The starting design is a 64-residue minibinder set against the TubC N-terminal docking domain-containing protein of Sporolactobacillus putidus.

Target sequence: MENMNADEIIRSAEKEGCALSVENGYLKGSKQIPSRLMESLKANKQSIIEYLSRDSKARAAGFMVGVPGELYTLSVSRRADIFIEQINGVWTAYRSTYITGRPVNAYSKTIATGETLDYVLMKAKGYLQYIDRFRQRKRK

Starting design: MYTPEMKEAIREFADAFLGRVQRGEPDPVTFRVRKKDGTVIEVTAANEEEFDREAARLLELLRQ

Modelled complex:
């Protein structure tokens, strides 16, 4: 039995025309799930549900989906964005500052790291509330 | 599966899109990336809904 992770299983189903989704905590396919994938899917059901639930969680927290299941973004200011993604297997929220004349944002600052997206989204929301308070005070 | 290069392309698209929004520019953002075979992919977004759709399209084209 091959050891497949959640994104591999989801991709394999999509290649056979079966889009996986989560409805009321249940894993569903847009058509009958290929029988070859059934054992892998059952063995990894919770990981697949977690993976497929990421986008809606991020959107509920105000983030745009950059890469489904893997990268989320939100503007903080004129030249700074928050990105959320896994770095070396760890969920990381960081502020990336765009610097004119640099092809890639060379400056980033970690806001939070964690084992779950839920934790990092919570920390990112707290960070946003904190900086929003500073902006309101400065405007006075 | 998404490669680091694909994620970087999305990050750059996001930076361009958010920069335009922050500057209050009315025109859509057009972002271009060149594949290894020389093919140029172009994506365009004027709002968050279009960004979501065009980001997904960019990822699909980069897989090919």
């Amino acid at each position: 039995m091959e050891n497949m992770n959640a994104d591999e299983i989801i991709r394999s189903a999509e290649k056979e025309g079966c889009a996986l989704s989560v409805e009321n905590g249940y894993l569903k396919g847009s058509k009958q799930i290929p029988s070859r994938l059934m054992e892998s899917l059952k063995a990894n059901k919770q990981s697949i549900i977690e993976y497929l639930s990421r986008d809606s969680k991020a959107r509920a927290a105000g983030f745009m989906v950059g890469v489904p299941g893997e990268l989320y973004t939100l503007s903080v200011s004129r030249r700074a964005d928050i990105f959320i993604e896994q770095i070396n297997g760890v969920w990381t929220a960081y502020r990336s500052t765009y610097i004119t004349g640099r092809p890639v944002n060379a400056y980033s600052k970690t806001i939070a790291t964690g084992e779950t997206l839920d934790y990092v989204l919570m920390k990112a929301k707290g960070y946003l509330q904190y900086i929003d308070r500073f902006r309101q005070r400065k405007r006075k | 599966m998404y490669t680091p290069e694909m994620k970087e392309a999305i990050r750059e698209f996001a930076d361009a899109f958010l920069g335009r929004v922050q500057r209050g520019e009315p025109d859509p953002v057009t972002f271009r990336v060149r594949k290894k075979d020389g093919t140029v992919i172009e994506v365009t977004a004027a709002n968050e809904e279009e960004f979501d759709r065009e980001a997904a399209r960019l990822l699909e084209l980069l897989r090919q």

Every structure and binding outcome described here comes from computational prediction, not from measurement.

The binder lays two helices across a target surface made mostly of strands. On helix 1, Lys7 and Arg11 form salt bridges with target Glu70 and Glu85, respectively, while Ile10 rests against target Gly66, Val67 and Leu71. Further along, binder Asp15 and Leu18 lie by target Asp81, and binder Gln22 hydrogen bonds to target Ser75.

Target Met64 meets both helices, through binder Phe17, Leu18, Glu48 and Phe51. Helix 2 also pairs Asp52 with target Arg59 and places Leu59 on target Val67, which Tyr2 reaches from the binder's opening loop.

## Trial 1: K7R

K7R leaves predicted binding about unchanged. Lys7, on binder helix 1, lies against target Glu70 and forms a salt bridge with it. Arginine does the same and adds a bridge to target Glu85, while binder Ile10 loses contact with target Leu71. The added charge pair brings no evident net gain, and the working design keeps Lys7.

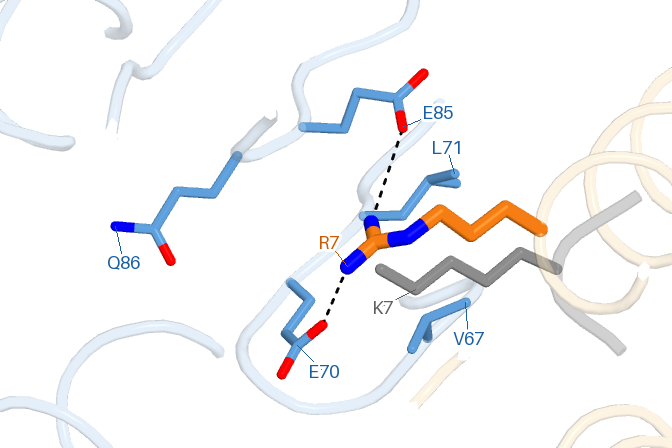
K7R is shown with the old side chain in gray, the new one in orange, and target residues including Glu70, Leu71 and Glu85 in blue. Dashes in these pictures mark polar contacts in a single prediction; the description keeps to bonds found in a majority of the models.

## Trial 2: L18N

L18N is predicted to strengthen binding. Leucine at this helix 1 position contacts target Met64, Leu74, Ser75 and Asp81. Asparagine gives up the first two but hydrogen bonds to target Thr73 and Asp81, suggesting that an amide suits this polar patch better than a hydrocarbon does. Helix 2 gains as well: Phe51 now reaches target Gly66 and Thr73, and Asp52 hydrogen bonds to the backbone of target Val65. Asn18 enters the working design.

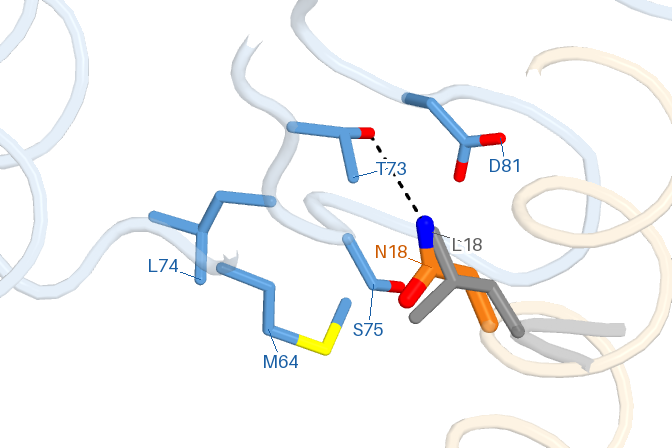
L18N is shown among target Met64, Thr73, Leu74, Ser75 and Asp81.

## Trial 3: R11L+L59I

R11L+L59I comes out far behind in the prediction. Beforehand, binder Arg11 lies on target Phe83 and pairs with target Glu85, and binder Leu59 touches target Val67. The edited binder cannot be placed reliably, so its contacts are unknown. Leucine cannot form a salt bridge, which may matter, but this trial does not separate the two edits. Neither is kept.

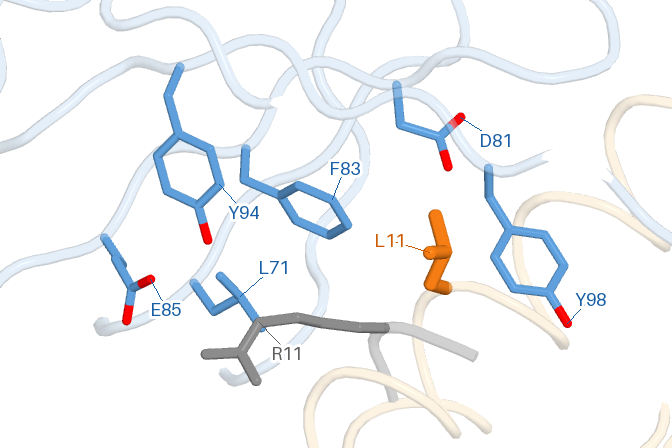
The R11L edit is shown near target Phe83, Glu85 and Tyr94.

## Trial 4: D15R

D15R is predicted to boost binding greatly. Asp15, on binder helix 1, holds a negative charge close to target Asp81. Arginine removes that pairing of like charges and lays its long side chain against target Tyr98. Relief of repulsion is a likely reason for the gain, perhaps helped by the contact with the aromatic ring. The working design now carries Arg15 and Asn18.

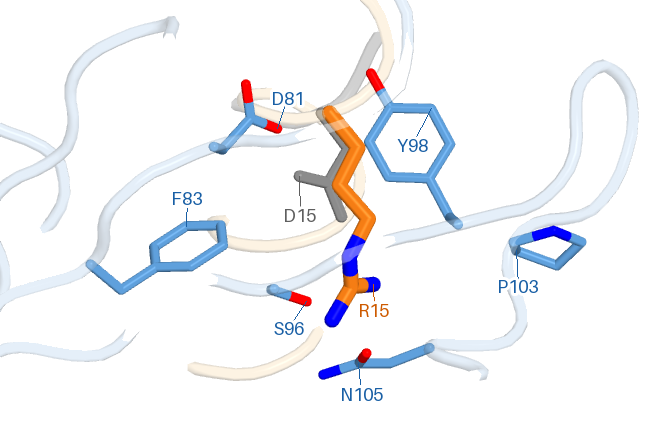
D15R is shown with target Asp81, Phe83, Ser96 and Tyr98.

## Trial 5: A55F

A55F is predicted to weaken binding sharply. Ala55, on binder helix 2, sits against target Gly66. Phenylalanine also reaches target Met64 and Thr73, but its neighbours pay: binder Phe51 loses target Thr73, and binder Asp52 loses both its packing and its hydrogen bond with target Val65. The ring is probably too bulky for so close an approach. Ala55 stays.

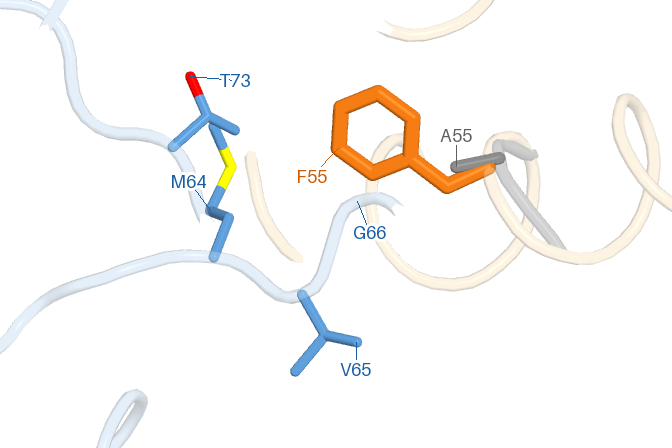
A55F is shown opposite target Met64, Val65, Gly66 and Thr73.

## Trial 6: E48Q

E48Q comes out about level in the prediction. Glutamate and glutamine at this helix 2 position both rest on target Met64. They have nearly the same shape, so the contact appears not to depend on charge. The working design retains Glu48.

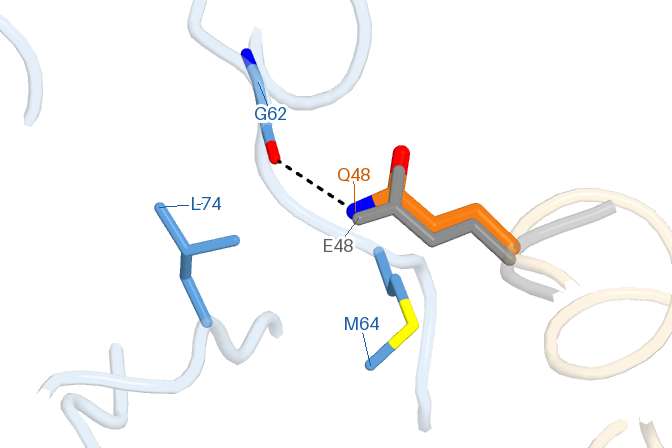
E48Q is shown beside target Gly62, Met64 and Leu74.

## Trial 7: K7N

K7N is predicted to diminish binding substantially. The salt bridge from binder Lys7 to target Glu70 disappears, and the shorter, neutral asparagine only grazes target Val67, Leu71 and Glu85. Since arginine serves about as well as lysine, the position seems to need a long, positive side chain. Lys7 remains.

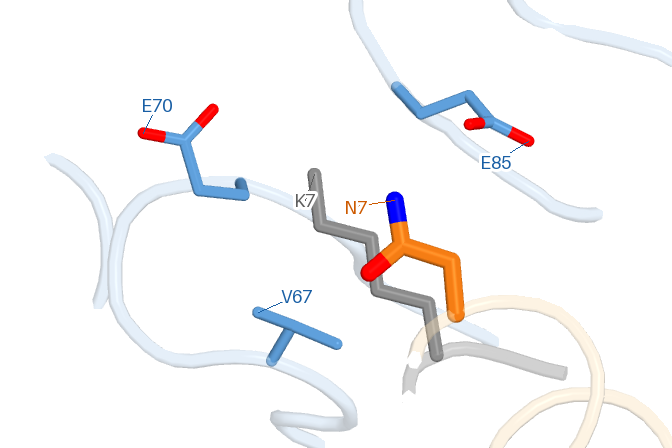
K7N is shown with target Val67, Glu70 and Glu85.

## Trial 8: D52I

With D52I, predicted binding is much the same. Binder Asp52 forms a salt bridge with target Arg59, touches target Val65 and hydrogen bonds to its backbone. Isoleucine merely brushes both residues. Binder Phe51 also loses target Thr73, and binder Ala55 loses target Gly66. The contacts do not explain why these losses cost so little. The working design keeps Asp52.

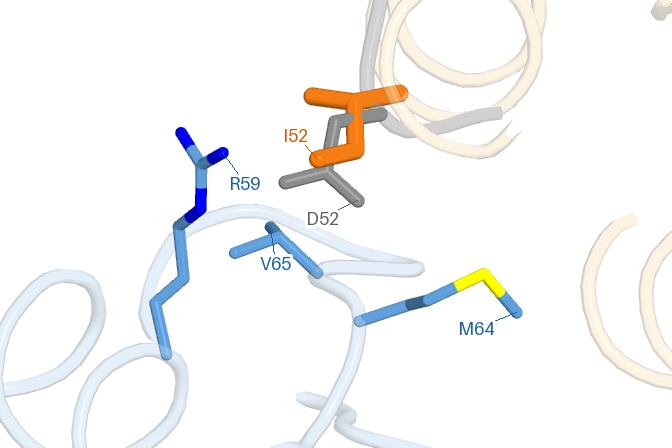
D52I is shown next to target Arg59, Met64 and Val65.

## Trial 9: L59I

On its own, L59I comes out behind in the prediction. Both isomers contact target Val67 from helix 2, but with isoleucine the salt bridge between binder Lys7 and target Glu70 is lost. Branching nearer the backbone may shift how the binder sits. The setback is smaller than that of R11L+L59I, hinting that R11L contributes there, although the working design has changed in between. Leu59 is retained.

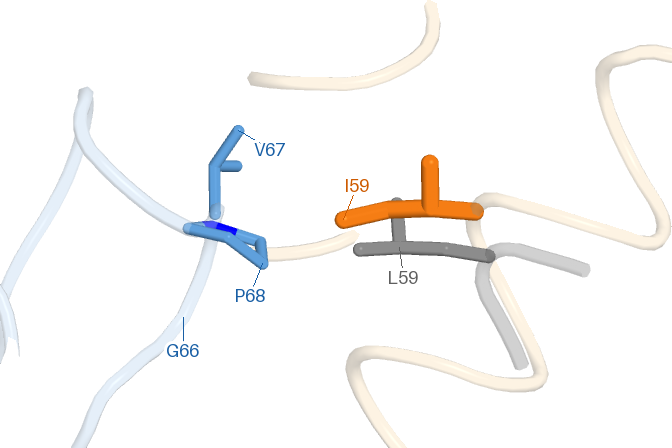
L59I is shown against target Gly66, Val67 and Pro68.

## Trial 10: Y2F

Y2F makes no clear difference to predicted binding. In the binder's opening loop, phenylalanine lies against target Val67 and Glu70 just as tyrosine does, so the hydroxyl group seems dispensable. Tyr2 stays in the working design.

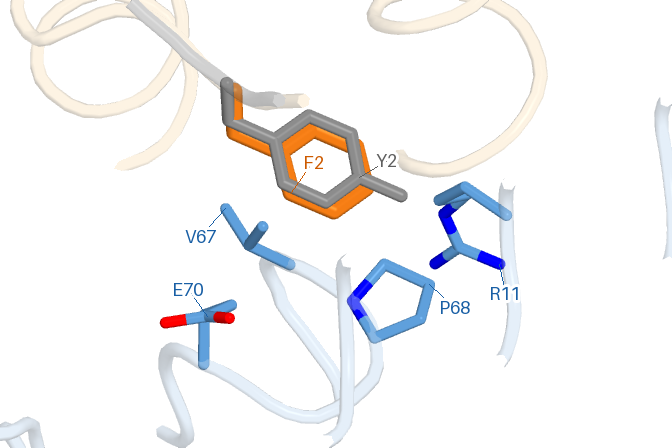
Y2F is shown with the target's Arg11, Val67, Pro68 and Glu70.

## Trial 11: F51L

F51L is predicted to weaken binding greatly. From helix 2, the ring of Phe51 spans target Met64, Gly66 and Thr73, whereas leucine reaches only Met64. Packing also lapses between binder Ala14 and target Phe83, binder Asp52 and target Val65, and binder Ala55 and target Gly66. Glycine has no side chain, and a broad ring plausibly fills the space over it and helps seat both helices. Phe51 is kept.

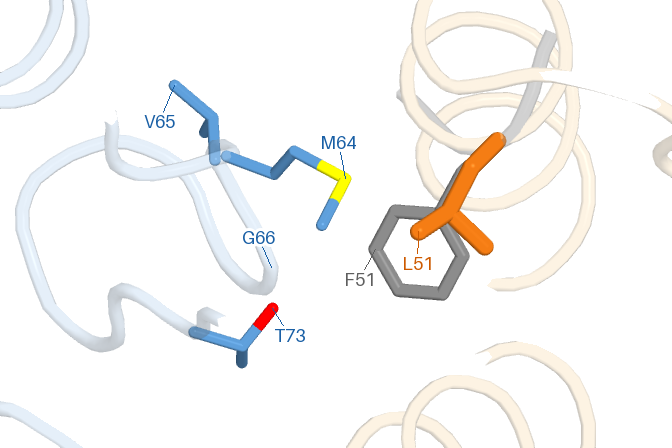
F51L is shown over target Met64, Val65, Gly66 and Thr73.

## Trial 12: Y2V

The prediction puts Y2V roughly level with the working design. Valine keeps the loop's contact with target Val67 but not with target Glu70, and binder Lys7 gains a salt bridge to target Glu85. An aromatic ring is apparently unnecessary here. The edit is not carried forward.

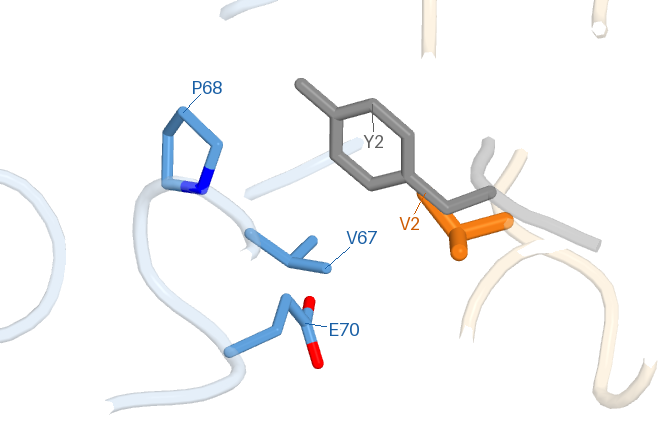
Y2V is shown beside target Val67, Pro68 and Glu70.

## Trial 13: N18L+D52R

N18L+D52R is predicted to diminish binding. Binder Leu18 touches target Met64, Thr73, Ser75 and Asp81, but the hydrogen bonds made by Asn18 are gone. Binder Arg52 puts a positive charge near target Arg59, replacing the salt bridge and giving up the contacts with target Val65. Binder Ala14 and Phe51 also lose target Thr73, and binder Ala55 loses target Gly66. Trial 2 suggests a cost for restoring leucine, and repulsion may add to it, but the shares are unknown. Both edits are dropped.

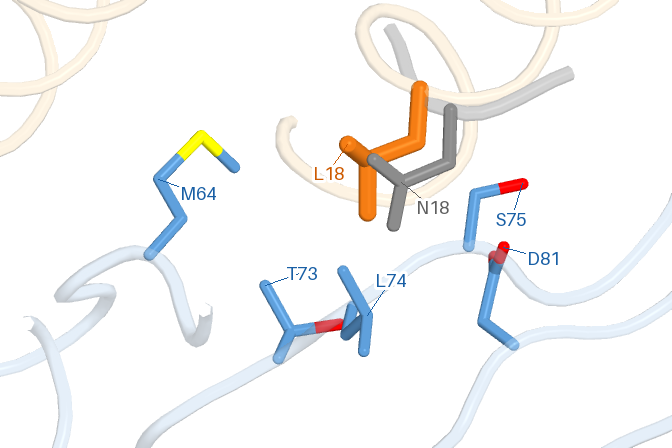
The N18L edit is shown among target Met64, Thr73, Ser75 and Asp81.

## Trial 14: R11T

R11T falls far behind in the prediction. Threonine on helix 1 still touches target Phe83 but cannot replace arginine's salt bridge to target Glu85. Binder Arg15 gains contact with target Phe83 and a hydrogen bond to target Ser96, while binder Asp52 loses its packing against target Val65. The missing charge pair is the likeliest cause, and the working design keeps Arg11.

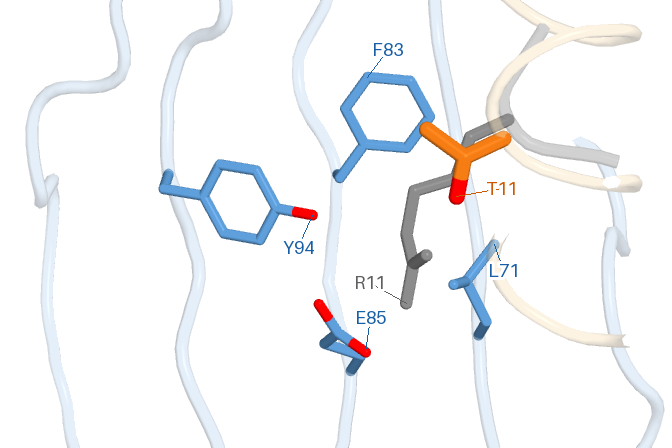
R11T is shown with target Leu71, Phe83, Glu85 and Tyr94.

## Trial 15: R15E

R15E is predicted to weaken binding severely. Like binder Arg15, glutamate contacts target Tyr98, and it adds packing against target Phe83 and a hydrogen bond to target Ser96. Binder Gln22 gains a hydrogen bond to the backbone of target Arg78, though binder Asp52 loses packing with target Val65. Both acidic residues at position 15 fare far worse than arginine, which suggests that negative charge in the neighbourhood of target Asp81 outweighs the added contacts. Arg15 stays.

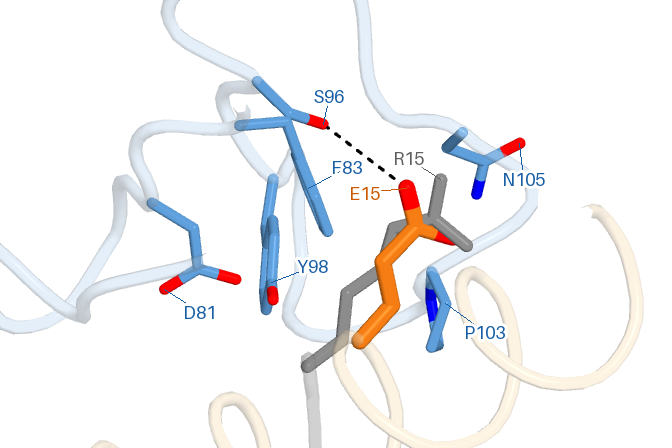
R15E is shown near target Asp81, Phe83, Ser96 and Tyr98.

## Trial 16: A16D+D52E

A16D+D52E comes out ahead in the prediction. Position 16, on helix 1, makes no consistent target contact as either alanine or aspartate. On helix 2, Glu52 preserves the salt bridge to target Arg59 and the packing and backbone hydrogen bond with target Val65, and it also reaches target Met64. Binder Ala55 loses contact with target Gly66. Glutamate's extra length may help, but an indirect effect of binder Asp16 cannot be excluded, since neither edit is tested alone. Both join the working design.

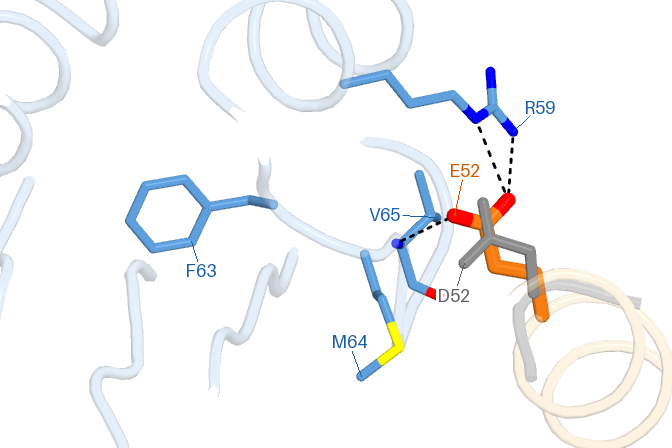
The D52E edit is shown with target Arg59, Phe63, Met64 and Val65.

## What the target wants from a binder

The best design overall carries D15R+A16D+L18N+D52E and comes out far ahead of the starting design in the prediction, with a confidently modelled interface.

Final design: MYTPEMKEAIREFARDFNGRVQRGEPDPVTFRVRKKDGTVIEVTAANEEEFEREAARLLELLRQ

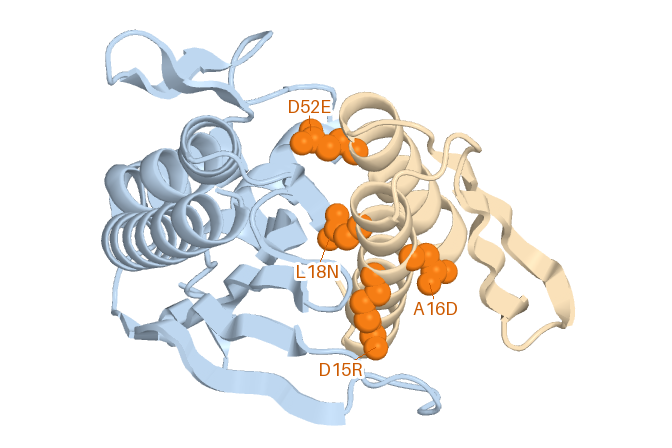
The whole final complex is shown with the target in pale blue, the binder in pale orange, and the side chains that differ from the start as orange spheres.

Along binder helix 1, the predictions favor long, positive side chains facing an acidic stretch of the target: lysine or arginine at position 7 for target Glu70, arginine at 11 for target Glu85 and Phe83, and arginine at 15 against target Tyr98. At position 18 they prefer asparagine, which hydrogen bonds to target Thr73 and Asp81, over leucine.

Along helix 2, they favor a close fit to the target strand running from Met64 to Val67, with phenylalanine at binder position 51, a small residue at 55 and leucine at 59. Glutamate at 52 is favored in company with aspartate at 16, although the neutral result for isoleucine suggests that the bridge to target Arg59 is not essential. Binder positions 2 and 48 tolerate the edits tried. Binder Ile10, Ala14, Phe17 and Gln22 also line the interface, but their preferences are untested.

The predictions argue against an acid at binder position 15, short neutral residues at 7 or 11, a bulky ring at 55, leucine in place of the ring at 51, and isoleucine at 59. On this surface they favor matching charge and size over simply adding contacts.